# Shaping a minibinder against a thioesterase domain

An aspartate sits on a loop near the start of the target chain, offering a negative charge beside a patch of aromatic and aliphatic side chains. The target is a thioesterase domain-containing protein from Pseudomonadota, possibly a single domain of it, and its partner here is a helical minibinder of 88 residues. All structures and outcomes below are computed predictions, untested by experiment.

Target sequence: MAIWFTDYSDLDLNQGYVGLDKHLEIEFLELGEDYLRAKMPVNENTKQPMGLLHGGASCVLAESVASFAAFLCIDPKLKTVVGLNLYASHLKSAKSGYVFGKAKPKHIGKSTSVWEVEITNEKDELITLVEFTAMHKDIKK

Starting binder: GAADAERLLDRLARELDPEERRALRRFRRRFRRHYRQARRAGLSDGAAALEGLKQAHRERADDPYFNNAWNRALPEFVRVIRELRREA

The predicted pose of the binder on its target:
Amino acid sequence: MAIWFTDYSDLDLNQGYVGLDKHLEIEFLELGEDYLRAKMPVNENTKQPMGLLHGGASCVLAESVASFAAFLCIDPKLKTVVGLNLYASHLKSAKSGYVFGKAKPKHIGKSTSVWEVEITNEKDELITLVEFTAMHKDIKK
Amino acid sequence: GAADAERLLDRLARELDPEERRALRRFRRRFRRHYRQARRAGLSDGAAALEGLKQAHRERADDPYFNNAWNRALPEFVRVIRELRREA
């Protein structure tokens, strides 16, 4: 069963590709029935000084994929989404290639949603585990 | 075709504040330019409208006033895009 507000199968997930997502080369890959996936390269813009993927860059990937997933769950005529909390555990380093973020819901309510984002490497090994809370705010009527 | 896209943009304009409406007018000019270019290249009405929306959005992707309007009407844009794909 799809969790999205409407049938988004024809949505170009990368249509608004600007800002921080563009700088970090984050690309959305797939909108499933109950998940959203994106990827981010490990390169000079996403590495920390010792040459490993920066944990903060992983947090940006998680925020982007989870907040967009949350946005696709609400009625955008009535509500918008802002991030409330992000909690990350960095479990494994990454040195090259791509990392992949997959957001799945743990809770979707009227006022909030909670998302688990698993960030994995090309071998499907867990790099970072994130819990993200979105607040669903009313838009002025 | 392009008429479906234009009708959606007309509906949006009625709900927008002055800055958003100005951003929408800039988007419409780009949409029409790319649409005509695609028609001259031989694309059907539906395919040319799809190309026009895609290119205009890419050119306006960093405009926060347009992005606010686009996001609020996202279900409507997706529905129009689906219809245009069926025509193409």

Binder helix 4 supplies most of the starting interface, while helix 3 meets target Q15 and helix 1 reaches target K77. Each round makes its substitutions in the best design so far and is judged against it.

## Round 1: R to K at positions 72 and 82

On helix 4, binder R72 rests against target I139, while R82 forms salt bridges with target D7 and D10 and hydrogen-bonds to the D7 backbone. Is the double lysine variant an improvement?

Prediction: No, it is a large step backward, and no reliable binding pose emerges. Lysine keeps the charge, so arginine's broad, hydrogen-bonding guanidinium group may matter at one or both positions.

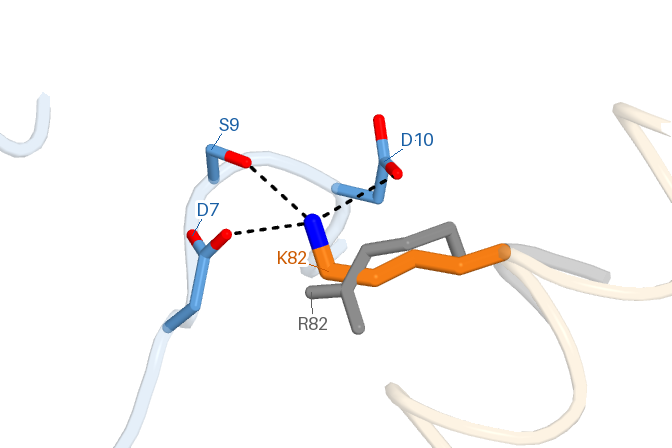
R to K at position 82, with the old side chain gray, the new one orange, and target D7, S9 and D10 blue. Each close-up shows one of several predicted models, with close polar atoms joined by dashes; a bond that most other predictions lack is treated as absent in the text.

## Round 2: A to V at position 69

Binder A69, on helix 4, makes no consistent contact with the target. Does valine improve, impair or maintain binding?

Prediction: It likely improves binding, and V69 is carried forward. Valine makes no lasting contact either, so the contacts do not explain the gain. Better packing within the binder is one possibility.

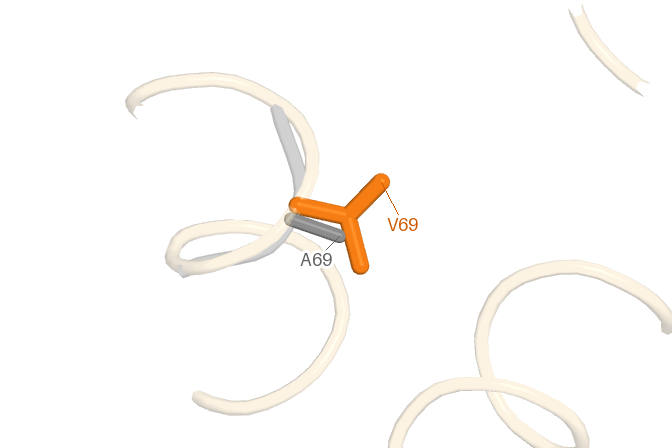
A to V at position 69, with no target residue near enough to draw.

## Round 3: H to L at position 57, L to S at position 74

Binder H57, on helix 3, lies against target Q15 and G16, and L74, on helix 4, nestles against target Y8 and L11. How does this variant bind compared with the best design so far?

Prediction: It is expected to bind far more weakly, and it cannot be placed with confidence. Small, polar serine probably leaves the hydrophobic patch uncovered, though losing histidine may also contribute.

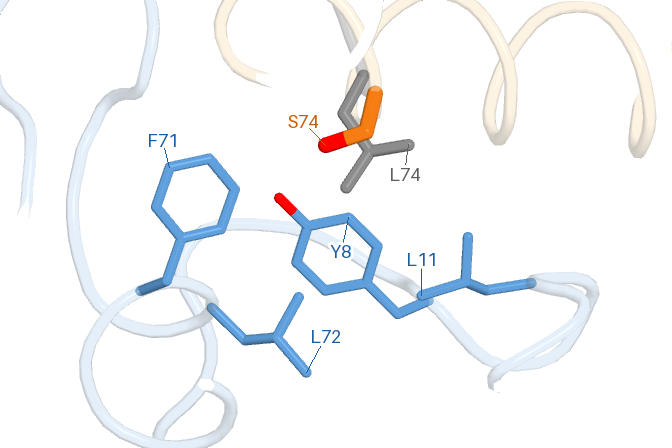
L to S at position 74, beside target Y8, L11, F71 and L72.

## Round 4: R to K at position 85

Binder R85, on helix 4, leans on target D10, pairs with its charge and hydrogen-bonds to its backbone. Does lysine strengthen the binder's hold?

Prediction: No, modelled binding stays roughly where it was, and R85 remains. Lysine keeps only the salt bridge. Binder H57 and A61 also leave target G16, and binder V78 leaves target D10. A positive charge may be enough at position 85.

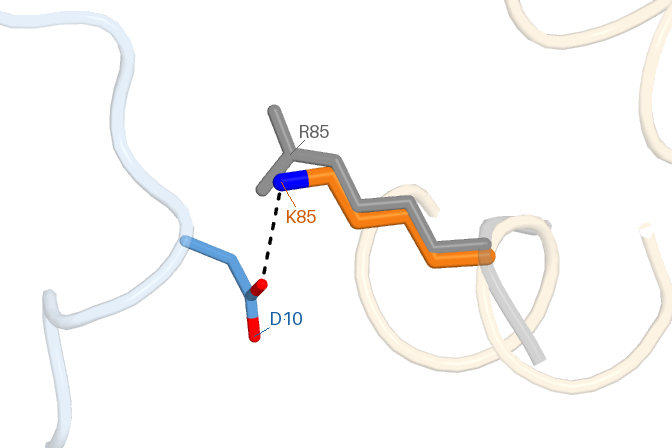
R to K at position 85, beside target D10.

## Round 5: R to K at position 58

Binder R58, on helix 3, only grazes target D12 and Q15. In which direction does lysine shift affinity?

Prediction: In neither; computed affinity is about the same, and R58 stays. Lysine just brushes target Q15, which suggests that this peripheral position accepts either basic side chain.

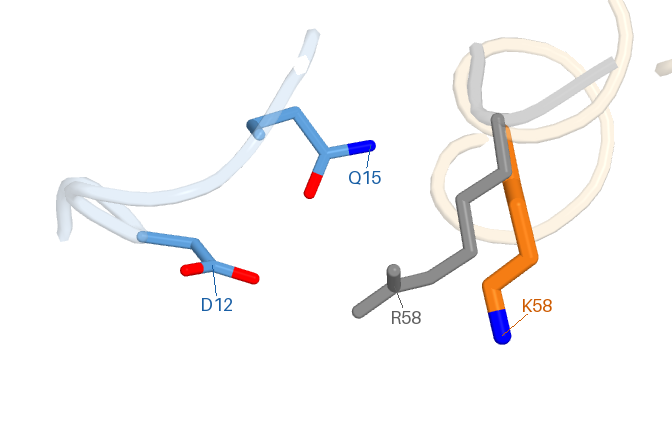
R to K at position 58, near target D12 and Q15.

## Round 6: A to Y at position 61, P to L at position 75

Binder A61, in a loop, touches target G16, and P75, on helix 4, sits against target F5, T6 and P76. Does this variant improve on the best design so far?

Prediction: No, it falls far behind and has no dependable pose. Both substitutions add bulk where a compact residue meets the target, so either could crowd the interface.

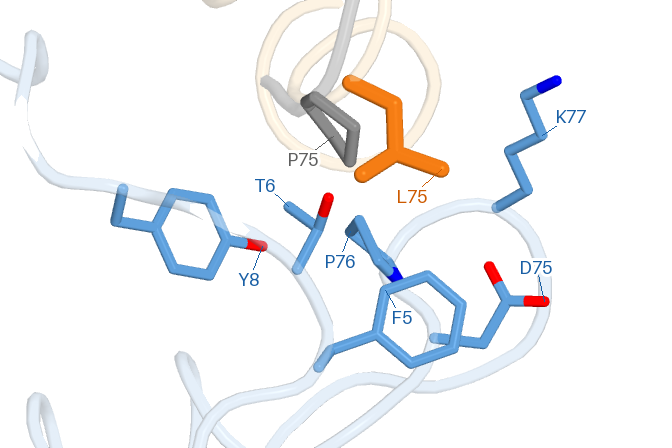
P to L at position 75, among target F5, T6, Y8, D75, P76 and K77.

## Round 7: H to Y at position 57

Binder H57 rests on target Q15 and G16. Does the larger ring of tyrosine improve, impair or maintain binding?

Prediction: It likely impairs binding, so histidine stays. Tyrosine touches the same residues, and binder W70 gains contact with target Q15, but binder A61 loses target G16. The bigger ring may nudge this edge of the interface into a poorer fit.

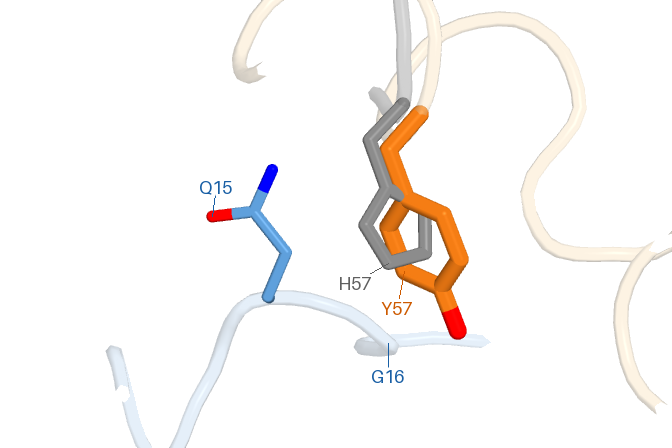
H to Y at position 57, beside target Q15 and G16.

## Round 8: A to R at position 61, R to M at position 72

Binder A61 contacts target G16, and binder R72 contacts target I139. How does binding compare once both are replaced?

Prediction: The variant is modelled to bind much more weakly. R61 reaches target V18, while M72 leaves target I139 and only skims P76 and K77. Binder W70 settles against target Q15, but binder K54 loses its hydrogen bond there and binder H57 parts from target G16. The new contacts apparently cannot offset the losses, and either substitution could be responsible.

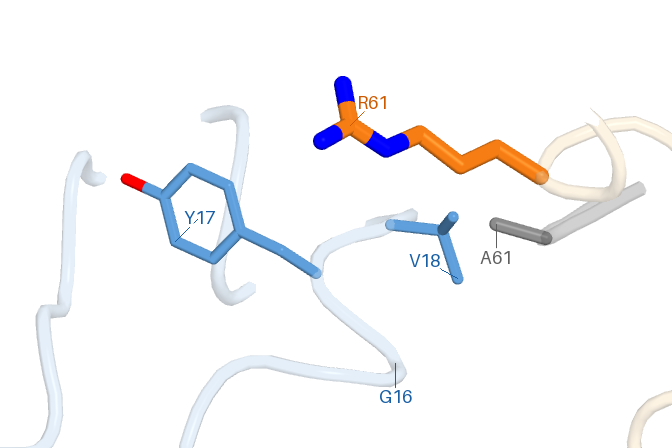
A to R at position 61, near target G16, Y17 and V18.

## Round 9: H to S at position 57, R to V at position 82

Binder H57 covers target Q15 and G16, and binder R82 bridges target D7 and D10. Do the smaller side chains strengthen the hold?

Prediction: No, predicted binding gets far weaker, with no convincing pose. Valine cannot pair with aspartates and serine offers little packing surface, so both may cost something.

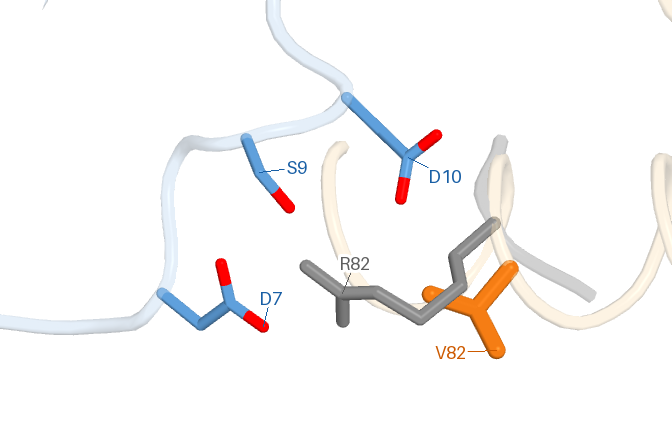
R to V at position 82, overlaid on the earlier design's pose beside target D7, S9 and D10.

## Round 10: K to S at position 54, I to Y at position 81

Binder K54, on helix 3, makes a backbone hydrogen bond with target Q15, and I81, on helix 4, lightly touches target D10. Which way does affinity move?

Prediction: Downward; computed affinity drops, and neither substitution is kept. S54 retains the hydrogen bond and Y81 still grazes target D10, so the contacts leave the decline unexplained.

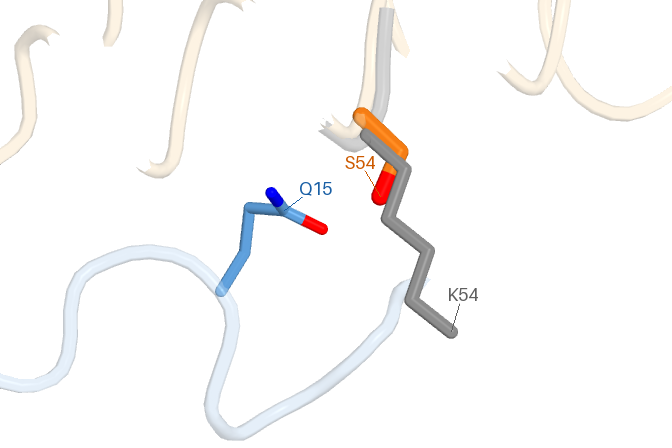
K to S at position 54, beside target Q15.

## Round 11: W to R at position 70, N to L at position 71

On helix 4, binder W70 brushes target Q15, and binder N71 lies against target F71. Is this variant an improvement?

Prediction: Yes, and both substitutions are carried forward. R70 skims target Q15 and G16, and L71 keeps the contact with target F71. The gain comes even though binder K54 loses its bond to target Q15, and binder H57 and A61 leave target G16. Leucine plausibly suits an aromatic ring better than polar asparagine does, but neither substitution is tested alone.

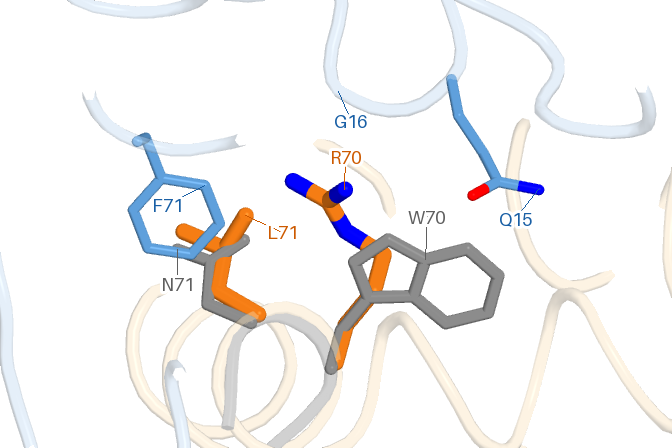
W to R at position 70 and N to L at position 71, with target Q15, G16 and F71.

## Round 12: P to M at position 75

Binder P75 tucks against target F5, T6 and P76. Does methionine improve, impair or maintain binding?

Prediction: It likely impairs binding severely, leaving the pose uncertain. Methionine is also nonpolar, so what counts may be proline's compact ring or its effect on the shape of the helix.

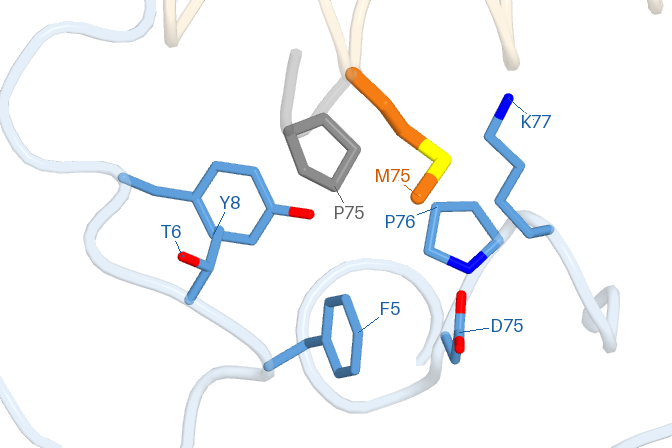
P to M at position 75, overlaid on the earlier pose among target F5, T6, Y8, D75, P76 and K77.

## Round 13: R to W at position 72, P to S at position 75

Binder R72 meets target I139, and binder P75 meets target F5, T6 and P76. How does this variant compare with the best design so far?

Prediction: It is expected to bind far more weakly, and no trustworthy pose appears. Losing proline could be enough to explain this, so the effect of the bulky tryptophan remains unknown.

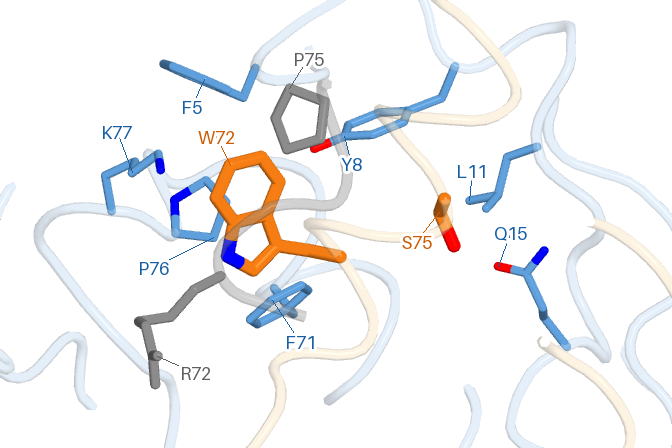
R to W at position 72 and P to S at position 75, overlaid on the earlier pose near target residues including F5, Y8, F71 and P76.

## Round 14: P to D at position 75, R to K at position 82

Binder P75 presses on target F5, T6 and P76, while binder R82 pairs with target D7 and D10. Do these substitutions strengthen the hold?

Prediction: No, modelled binding gets much weaker, with no settled pose. Aspartate probably fits poorly against nonpolar rings, and lysine may not reproduce arginine's hydrogen bonds.

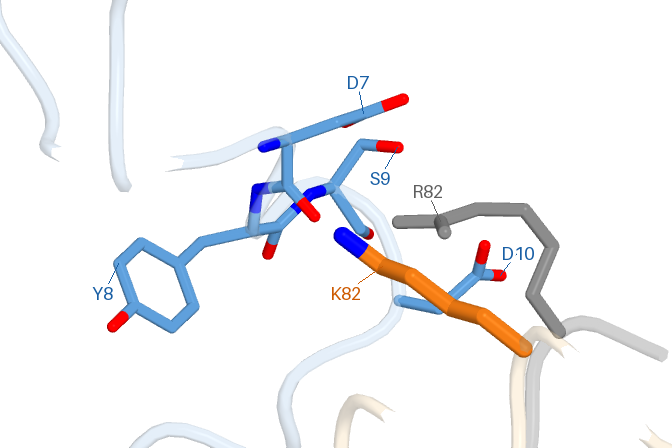
R to K at position 82, overlaid on the earlier pose beside target D7, Y8, S9 and D10.

## Round 15: E to A at position 15, L to G at position 74

Binder E15, on helix 1, now only grazes target K77, while binder L74 lies against target Y8 and L11. In which direction does affinity shift?

Prediction: Sharply downward; expected affinity drops, and the binder cannot be reliably placed. Glycine removes a hydrophobic side chain and tends to loosen helices, making it the likelier cause, though it is not tested separately.

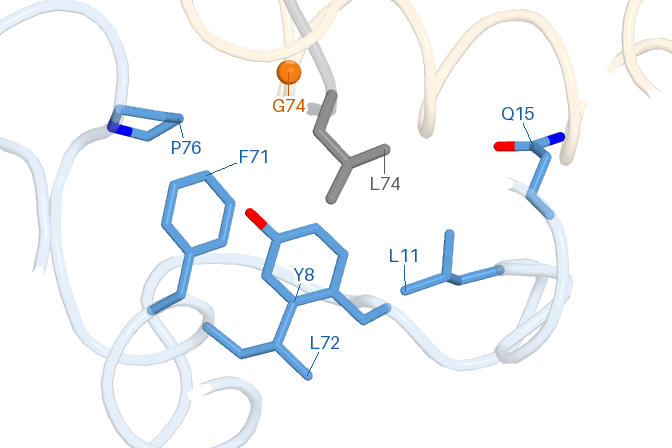
L to G at position 74, overlaid on the earlier pose near target Y8, L11, Q15, F71, L72 and P76.

## Round 16: P to W at position 75

Binder P75 contacts target T6 and the rings of target F5 and P76. Is an aromatic side chain here an improvement?

Prediction: No, it is a major step backward, without a credible pose. As with methionine, a larger hydrophobic side chain seems unable to reproduce proline's fit.

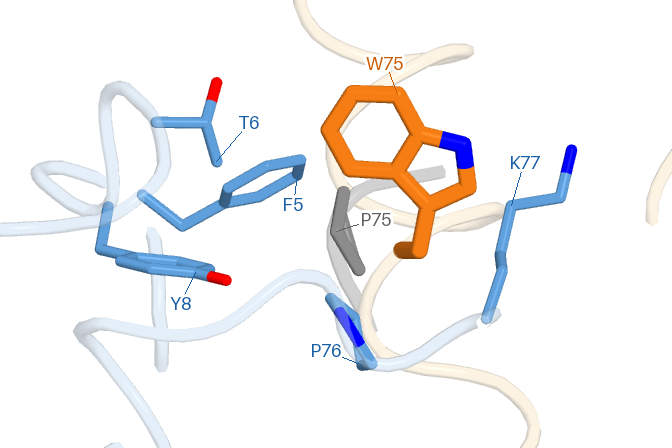
P to W at position 75, among target F5, T6, Y8, P76 and K77.

## Round 17: L to K at position 12, E to V at position 76

Binder L12, on helix 1, brushes target K77, and binder E76, on helix 4, forms a salt bridge with that lysine. Does this pair of substitutions improve, impair or maintain binding?

Prediction: It likely impairs binding greatly, and no firm pose results. Removing the acidic partner of target K77 and adding a positive charge nearby could each do harm.

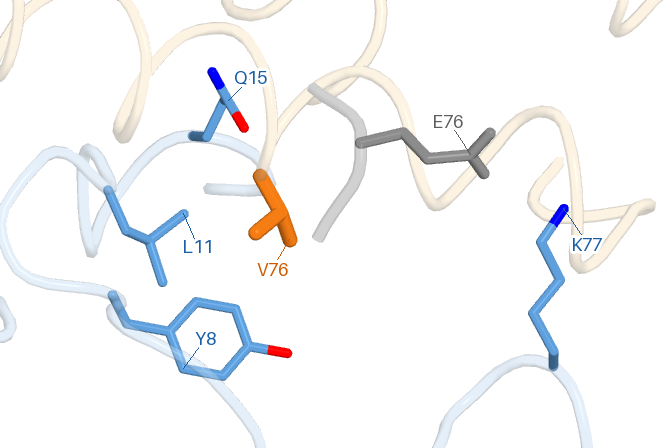
E to V at position 76, overlaid on the earlier pose near target Y8, L11, Q15 and K77.

## Round 18: R to Y at position 72, I to Y at position 81

Binder R72 rests on target I139, and binder I81 skims target D10 and Q15. How does the double tyrosine variant bind by comparison?

Prediction: Its computed binding is much weaker, and its placement is unresolved. The rings may be hard to accommodate, or arginine's reach may be missed. Y81 also appears in the weaker variant of round 10, but never alone.

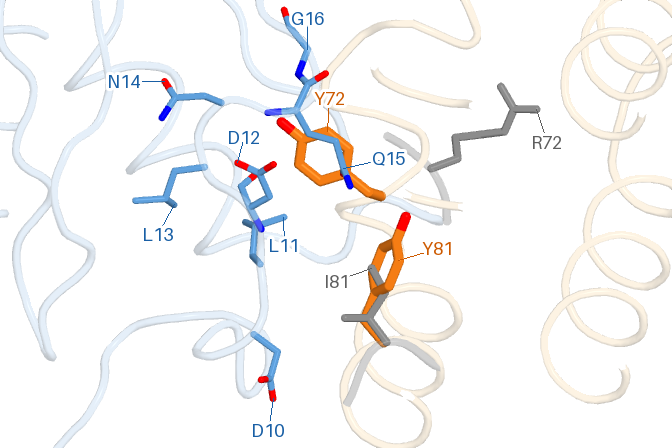
R to Y at position 72 and I to Y at position 81, overlaid on the earlier pose beside target D10 through G16.

## Round 19: E to W at position 76, R to N at position 82

Binder E76 pairs with target K77, and binder R82 with target D7 and D10. Do neutral replacements strengthen the hold?

Prediction: No, predicted binding weakens greatly, and no clear pose is found. Neither new side chain can form a salt bridge, which probably deprives helix 4 of its charged anchors.

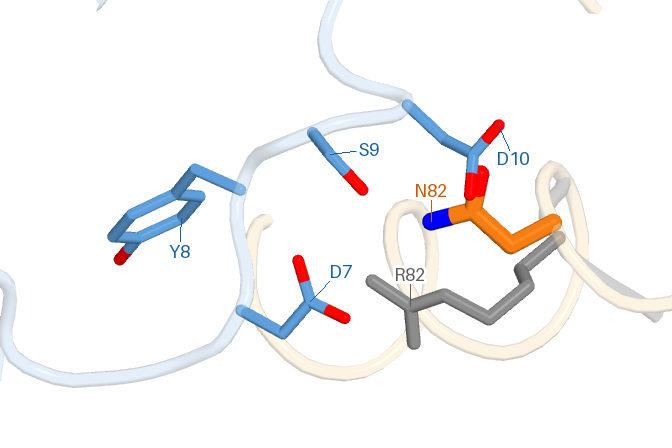
R to N at position 82, overlaid on the earlier pose beside target D7, Y8, S9 and D10.

## What this target wants from a binder

The best design overall comes from round 11 and is predicted to bind far better than the start, with a confidently modelled interface. It carries A to V at position 69, W to R at position 70 and N to L at position 71.

Final binder: GAADAERLLDRLARELDPEERRALRRFRRRFRRHYRQARRAGLSDGAAALEGLKQAHRERADDPYFNNVRLRALPEFVRVIRELRREA

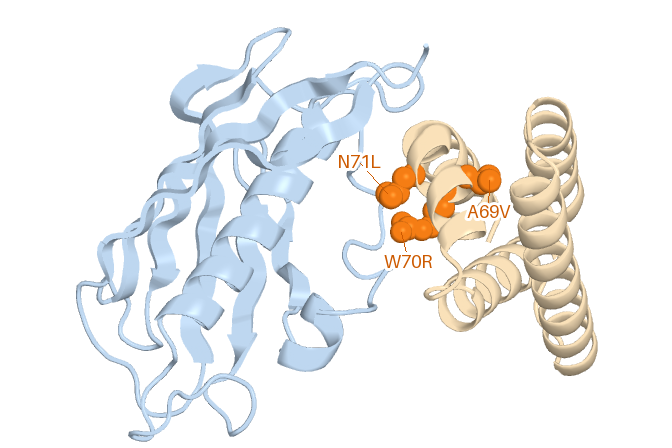
The final complex, with the target pale blue, the binder pale orange and the side chains that differ from the start as orange spheres.

The predictions favor a nonpolar face on binder helix 4: L71 against target F71, L74 and V78 against target Y8 and L11, and P75 against target F5, T6 and P76. Proline has the most direct support, since every replacement fares far worse, including those made alone.

Around that face they favor complementary charges, with binder E76 opposite target K77, R82 opposite target D7 and D10, and arginine or lysine at position 85 opposite target D10. They also favor keeping binder R72 on target I139, and histidine over tyrosine at position 57 beside target Q15. Valine is preferred to alanine at position 69, despite making no steady contact.

The predictions argue against replacing binder P75, shrinking L74, removing the charged anchors or adding bulk at positions 61 and 81. Apart from P75, these warnings rest on paired substitutions, as does the case for R72 and L71, while the role of V78 is inferred from its contacts alone.